Interviewer: What surface does this minibinder cover?

Designer: A largely helical patch on a Hyphomonadaceae peroxidase, where nonpolar side chains lie among charged ones. All structures and binding effects here come from a predictive model, not from experiments.

Interviewer: The target sequence is MSVYPSLPPRASLEDLFRHFPTGVAPLMQLHDELLRSDGPLSVGERELIAAYVSVLNACEYCFGAHRTMAIAFGVDPDLIDALVKDFDAAPVEPKMRALLSYAAKVTRRESILPSDMRAILDTGGTEEMAHITLMTASLYNLMNRVVDGAGLSAKLSYETPDSTELQRKRESNYTNWGRRAGFLPPA

The starting binder is SPEARRRSIDIPVWFMVAKLVRDGASDEQVREAFREFEREYRDDPDFDLESAKEAARQGIKIGRR

Predicted complex (target, then binder):
Amino acid sequence: MSVYPSLPPRASLEDLFRHFPTGVAPLMQLHDELLRSDGPLSVGERELIAAYVSVLNACEYCFGAHRTMAIAFGVDPDLIDALVKDFDAAPVEPKMRALLSYAAKVTRRESILPSDMRAILDTGGTEEMAHITLMTASLYNLMNRVVDGAGLSAKLSYETPDSTELQRKRESNYTNWGRRAGFLPPA
Amino acid sequence: SPEARRRSIDIPVWFMVAKLVRDGASDEQVREAFREFEREYRDDPDFDLESAKEAARQGIKIGRR
Repeated sequence: MSVYPSLPPRASLEDLFRHFPTGVAPLMQLHDELLRSDGPLSVGERELIAAYVSVLNACEYCFGAHRTMAIAFGVDPDLIDALVKDFDAAPVEPKMRALLSYAAKVTRRESILPSDMRAILDTGGTEEMAHITLMTASLYNLMNRVVDGAGLSAKLSYETPDSTELQRKRESNYTNWGRRAGFLPPA
Repeated sequence: SPEARRRSIDIPVWFMVAKLVRDGASDEQVREAFREFEREYRDDPDFDLESAKEAARQGIKIGRR
């Protein structure tokens, strides 16, 4: 339940950002730069990192949103759901496993060691991939706190979205979402 | 799919338990929350008690960090 008296009891992130827009515009621009720009990890891989950080922080709101985005960009729903159940048993490719393990240490605030980078490099990963993972994980630690700190909730389904919904997700970005939802000014 | 419908029950269990543990719930409070969940869902054809228990165990692990 939202803790803000001026918001509905079951407020969404859109409700929060429409009512309190401070900091939201650069936050959406950062989402687009990290999660939608061209880079060494696919959009699906970056959305998977965001979903996994949300698992680690027990943020179901963000998990559901980024699970759906990861699926829209080609990630197997069964893989994502396996990460919730048992990370060690989940059928994650070695490179992505090393990156997700790094994101987990970042999220848990564990000491980062040279062996963490070596594990990534040994799978054929790169420092650039590690950097994007670090930035994405840090962003979703911020976002999990925003959602949880406001007491936001969502009604979630873990059924695969229909093809129309998936196509809409693929054709959008975070700034455009903010404009359509009314929490960012028009272009 | 039947697996997706079962996950729509188990994933919420995982998050419910993880949040309770993160927020300092006692073992008794977690067990009571799970029993209440079980009572609500025991007649749902997609509910599987052992998979829900496993989801709860994994939720406890995450919530304790």

How does the first trial, p.Phe15Gln + p.Lys19Phe + p.Arg65Trp in the binder, fare?

Designer: It is predicted to be severely damaging. Phe15, in the binder's first helix, originally rests against target Val55, Ala58, Cys59, Glu60 and Phe63. Polar glutamine probably suits that mostly nonpolar patch poorly, but the model cannot place this variant reliably.

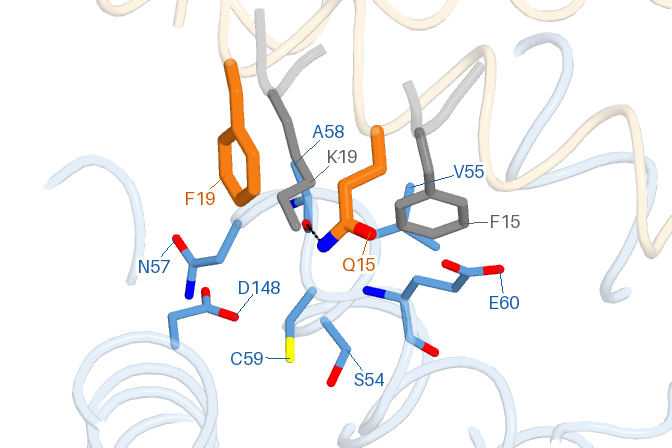
Edits p.Phe15Gln + p.Lys19Phe near target Val55, Ala58 and Glu60, with old side chains gray, new ones orange and target residues blue. Only one of the repeated predictions is pictured each time, with dashes for its possible hydrogen bonds; the text goes by what most predictions agree on, which may be fewer bonds.

Interviewer: What about p.Ser8Ala + p.Glu54Gln + p.Gly63Leu?

Designer: The model makes binding more likely, so this becomes the running best. Position 8 loses a hydrogen bond to target Tyr158's backbone, while binder Asp10 and Ser51 gain polar contacts with target Lys85. In the third helix, position 54 still grazes that lysine and 63 has no steady contact. Alanine and leucine may stabilize the helices, though no edit is isolated.

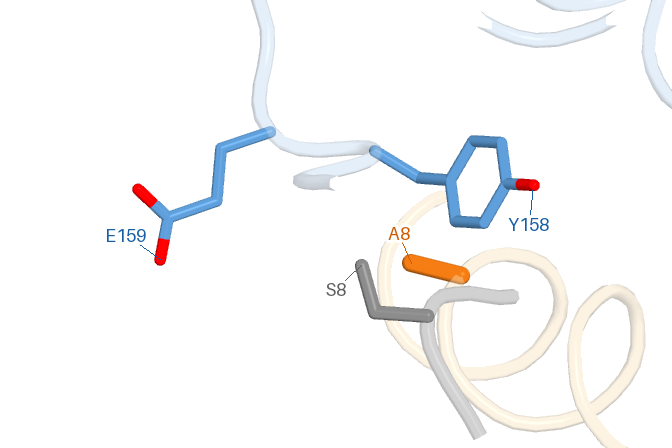
Edit p.Ser8Ala beside target Tyr158 and Glu159.

Interviewer: And p.Phe15Val + p.Lys19Asp + p.Arg65Ala?

Designer: Binding is far less likely, by the model, with no dependable placement. Valine shrinks position 15, aspartate puts an acid where Lys19 pairs with target Glu60, and the terminal Arg65, which touches target Leu56, Val84 and Arg108, is shortened. Any could contribute.

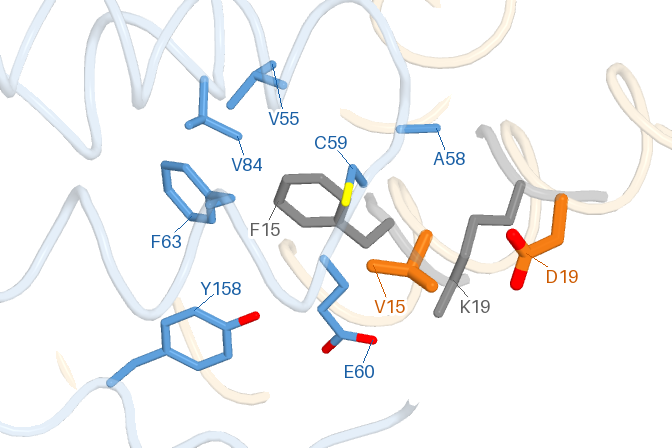
Edits p.Phe15Val + p.Lys19Asp near target Val55, Glu60 and Phe63.

Interviewer: What does p.Pro12Arg do?

Designer: It is predicted to be advantageous and is carried forward. Packing against target Tyr158 gives way to a hydrogen bond with target Leu156's backbone. Removing proline, which cannot donate a backbone hydrogen bond, may also steady the first helix.

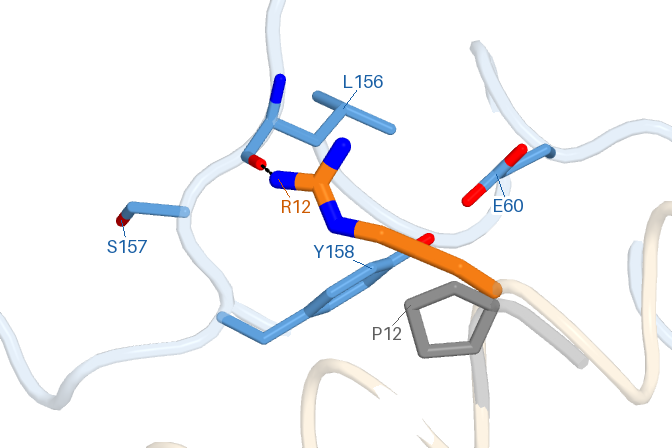
Edit p.Pro12Arg with target Leu156 and Tyr158.

Interviewer: How about p.Arg7Lys + p.Phe15Tyr + p.Gln58Met?

Designer: That set is predicted to be very damaging. Binder Arg7 forms salt bridges with target Asp78 and Asp81, whereas lysine keeps only the first. Tyr15 hydrogen-bonds to target Ser54's backbone but loses target Val55 and Cys59, perhaps to accommodate its hydroxyl. Position 58 keeps target Lys85 and adds neighboring Asp86.

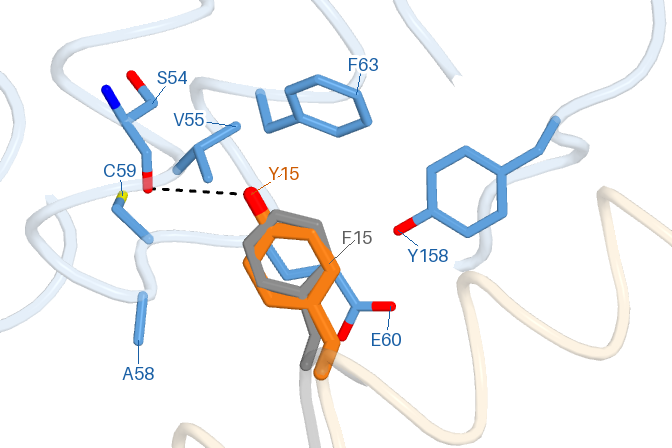
Edit p.Phe15Tyr among target Ser54, Val55 and Cys59.

Interviewer: And p.Asp23Asn?

Designer: It is less likely to bind, by the model. Neither side chain steadily touches the target, but the salt bridge to target Asp148 passes from binder Arg22 to binder Lys19. The aspartate may help orient those neighbors.

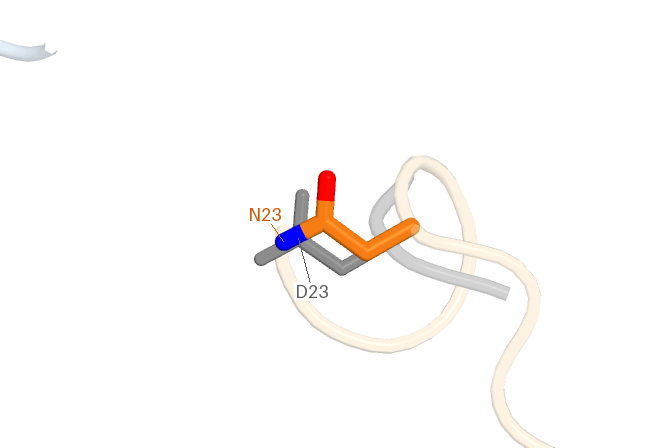
Edit p.Asp23Asn, with no target residue close enough to draw.

Interviewer: What happens with p.Ala8Phe + p.Phe15Trp + p.Gln58Tyr?

Designer: Predicted binding becomes much less likely. Trp15 keeps phenylalanine's contacts and hydrogen-bonds to target Tyr158, and Tyr58 adds target Asp86. However, Phe8 only skims target Tyr158, where alanine sits snugly, and binder Arg7 loses both salt bridges. The added bulk may dislodge that end of the helix.

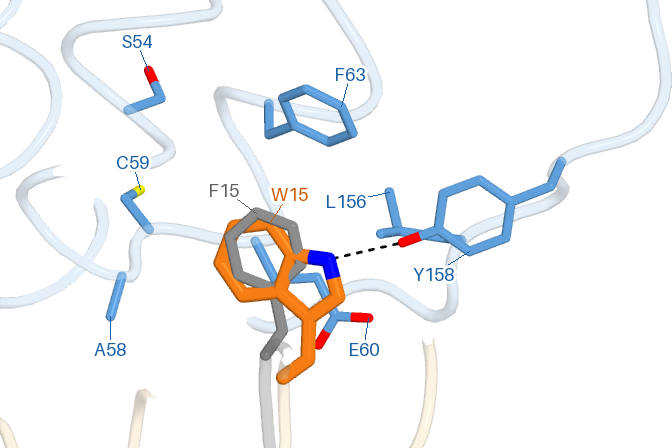
Edit p.Phe15Trp near target Phe63 and Tyr158.

Interviewer: And with p.Ala8Glu + p.Asp10Ser + p.Ile11Met?

Designer: The predicted effect is damaging. Position 8 still meets target Tyr158, and Met11 adds target Phe63 and Val84. But position 10 loses its salt bridge to target Lys85, and binder Arg7 loses target Asp78 while approaching the positive target Arg67. Poorer charge pairing may outweigh the extra packing.

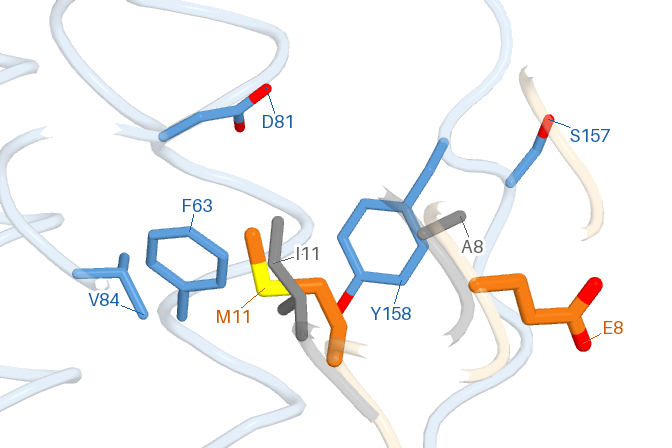
Edits p.Ala8Glu + p.Ile11Met with target Phe63, Val84 and Tyr158.

Interviewer: What of p.Trp14Phe + p.Leu20Ala + p.Ile62Val?

Designer: Together they are predicted to be advantageous, and all enter the running best. Phe14 retains packing against target Val55 and Val84 without tryptophan's hydrogen bond to the latter's backbone. Position 62 still touches target Leu56, and 20 stays off the interface. Binder Ile11 gains target Phe63, so smaller side chains may allow a closer fit.

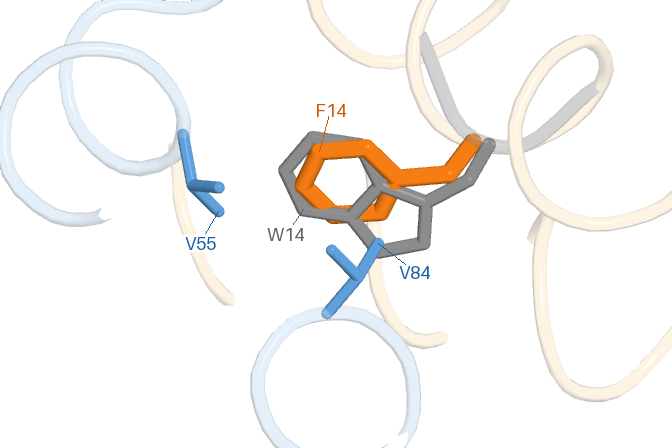
Edit p.Trp14Phe against target Val55 and Val84.

Interviewer: How does p.Phe15Tyr + p.Lys19Met + p.Leu63Phe fare?

Designer: By the model, it is far less likely to bind. Tyr15 again trades target Val55 and Cys59 for a hydrogen bond, and neutral Met19 forfeits the salt bridge to target Glu60. Phe63 of the binder gains packing against target Asn57 and Ala58, apparently too little to compensate.

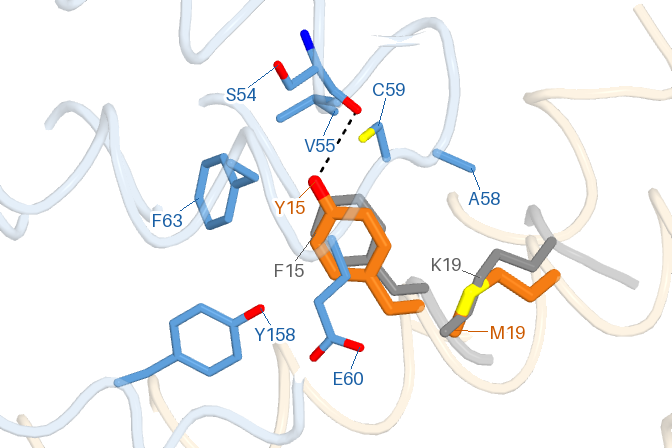
Edits p.Phe15Tyr + p.Lys19Met near target Ser54, Val55 and Glu60.

Interviewer: And p.Ile11Leu + p.Arg12Tyr + p.Phe15Glu?

Designer: Heavily damaging, the model predicts. Leu11 reaches more target residues, and Tyr12 leans on target Tyr158, which arginine now only brushes. Yet Glu15 loses target Val55, Ala58 and Cys59 and sits against target Glu60, where like charges probably repel.

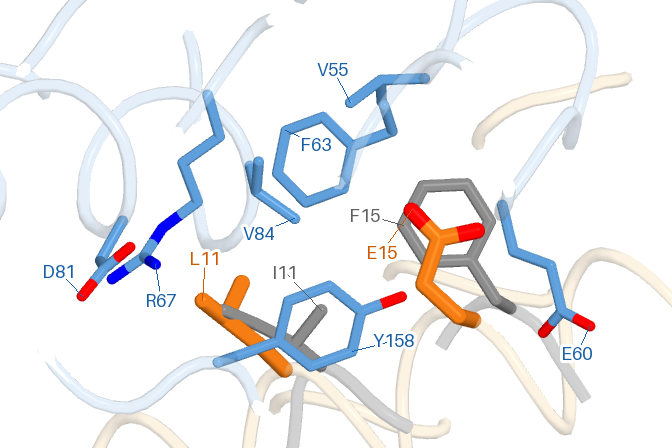
Edits p.Ile11Leu + p.Phe15Glu with target Glu60, Phe63 and Tyr158.

Interviewer: What about p.Arg7Ala + p.Ala18Lys + p.Arg22Gln?

Designer: This is predicted to be strongly damaging. Ala7 loses both salt bridges. Gln22 loses arginine's pairing with target Asp148 and its hydrogen bonds to the backbone of target Asn57 and Ala58. Lys18 adds packing against target Leu56 and Ala58, but the helix seems to lose an anchor at each end.

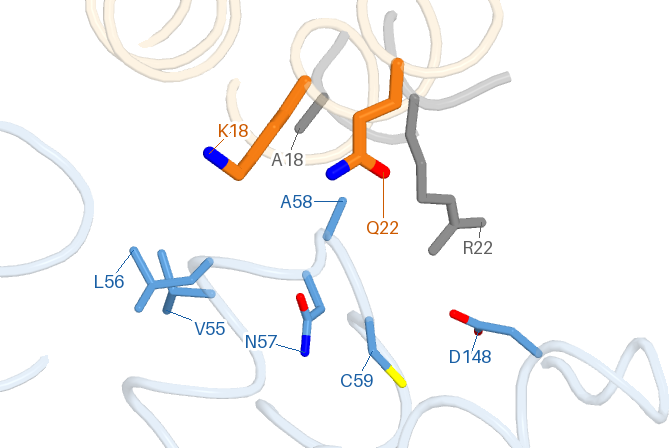
Edits p.Ala18Lys + p.Arg22Gln near target Asn57, Ala58 and Asp148.

Interviewer: And p.Arg7Lys + p.Ala18Tyr + p.Arg22Phe?

Designer: The model finds binding much less likely. Lys7 loses target Asp81, and Phe22 offers packing without arginine's polar bonds. Tyr18 hydrogen-bonds to the backbone of target Val55 and Leu56, but the binder shifts, and its Ile11, Phe14 and Val62 each lose a contact. A ring replacing alanine may act as a wedge.

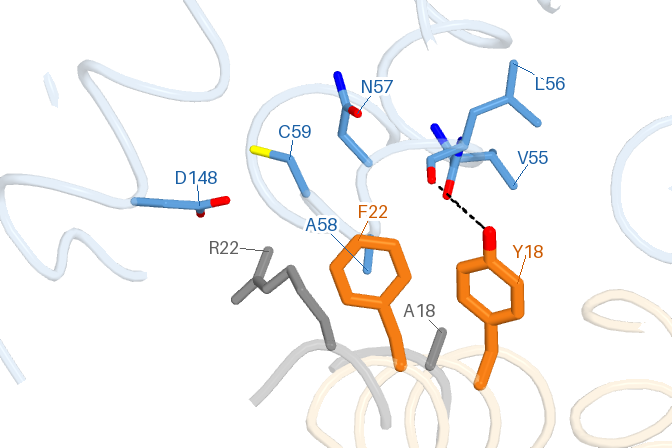
Edits p.Ala18Tyr + p.Arg22Phe beside target Val55, Leu56 and Asp148.

Interviewer: What follows from p.Phe14Ser + p.Ala18Ser + p.Arg22Glu?

Designer: They are predicted to be highly damaging. Ser14 gives up packing against target Val55 and Val84, while position 18 still just grazes target Ala58. Glu22 loses arginine's polar bonds and may repel target Asp148.

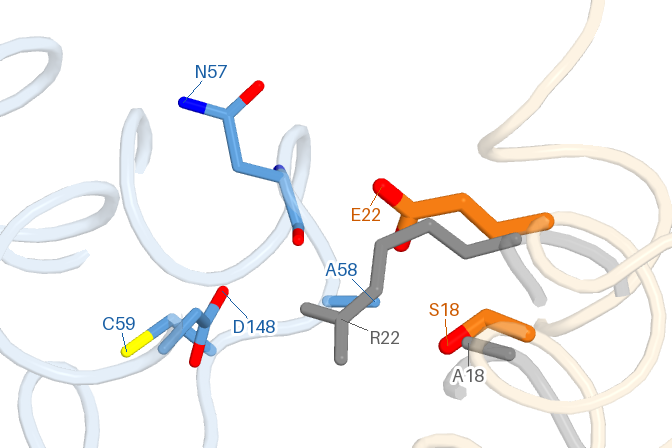
Edits p.Ala18Ser + p.Arg22Glu with target Asn57, Ala58 and Asp148.

Interviewer: And p.Ala8Val + p.Phe14Met + p.Gln58Tyr?

Designer: That variant is less likely to bind, by the model. Val8 keeps target Tyr158, and Tyr58 spreads its contacts from target Leu83 to Asp86, but Met14 loses target Val55. A flexible chain may span the two valines less well than a ring.

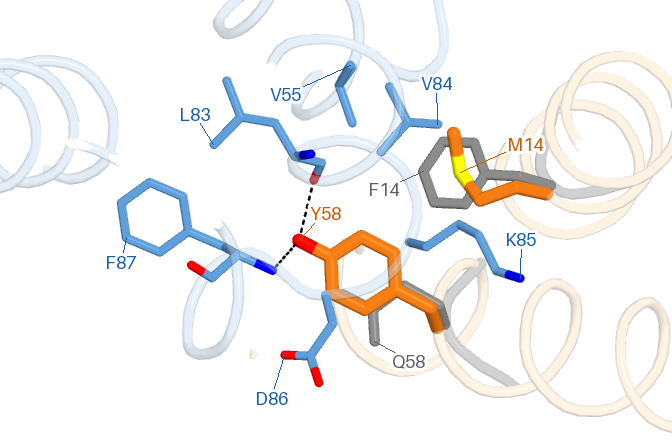
Edits p.Phe14Met + p.Gln58Tyr near target Val55, Val84 and Lys85.

Interviewer: Which design is best overall?

Designer: The one carrying p.Ser8Ala + p.Pro12Arg + p.Trp14Phe + p.Leu20Ala + p.Glu54Gln + p.Ile62Val + p.Gly63Leu. It is predicted to be far more likely to bind than the start, with a confidently modelled interface.

Its sequence is SPEARRRAIDIRVFFMVAKAVRDGASDEQVREAFREFEREYRDDPDFDLESAKQAARQGIKVLRR

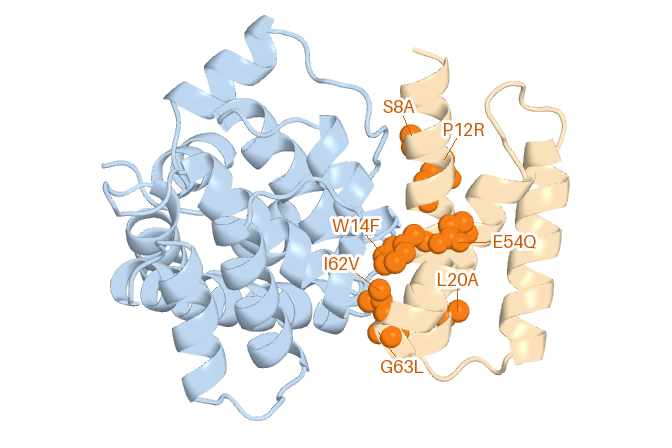
The final complex, with the target pale blue, the binder pale orange and side chains differing from the start as orange spheres.

Interviewer: So what does this target want from a binder?

Designer: The predictions favor a first helix with a nonpolar center: Phe15 on the patch around target Val55 and Phe63, Phe14 across target Val55 and Val84, and Ala8 and Ile11 against target Tyr158. Positive side chains flank it, with Arg7 meeting target Asp78 and Asp81, Lys19 meeting target Glu60, and Arg22 meeting target Asp148. From the third helix, Gln58 and Val62 touch target Lys85 and Leu56.

Single edits favor arginine over proline at binder position 12 and aspartate over asparagine at 23. Less certainly, because those edits come in groups, the predictions argue against replacing Phe15, removing the flanking charges or enlarging Ala8 and Ala18, even when new contacts appear.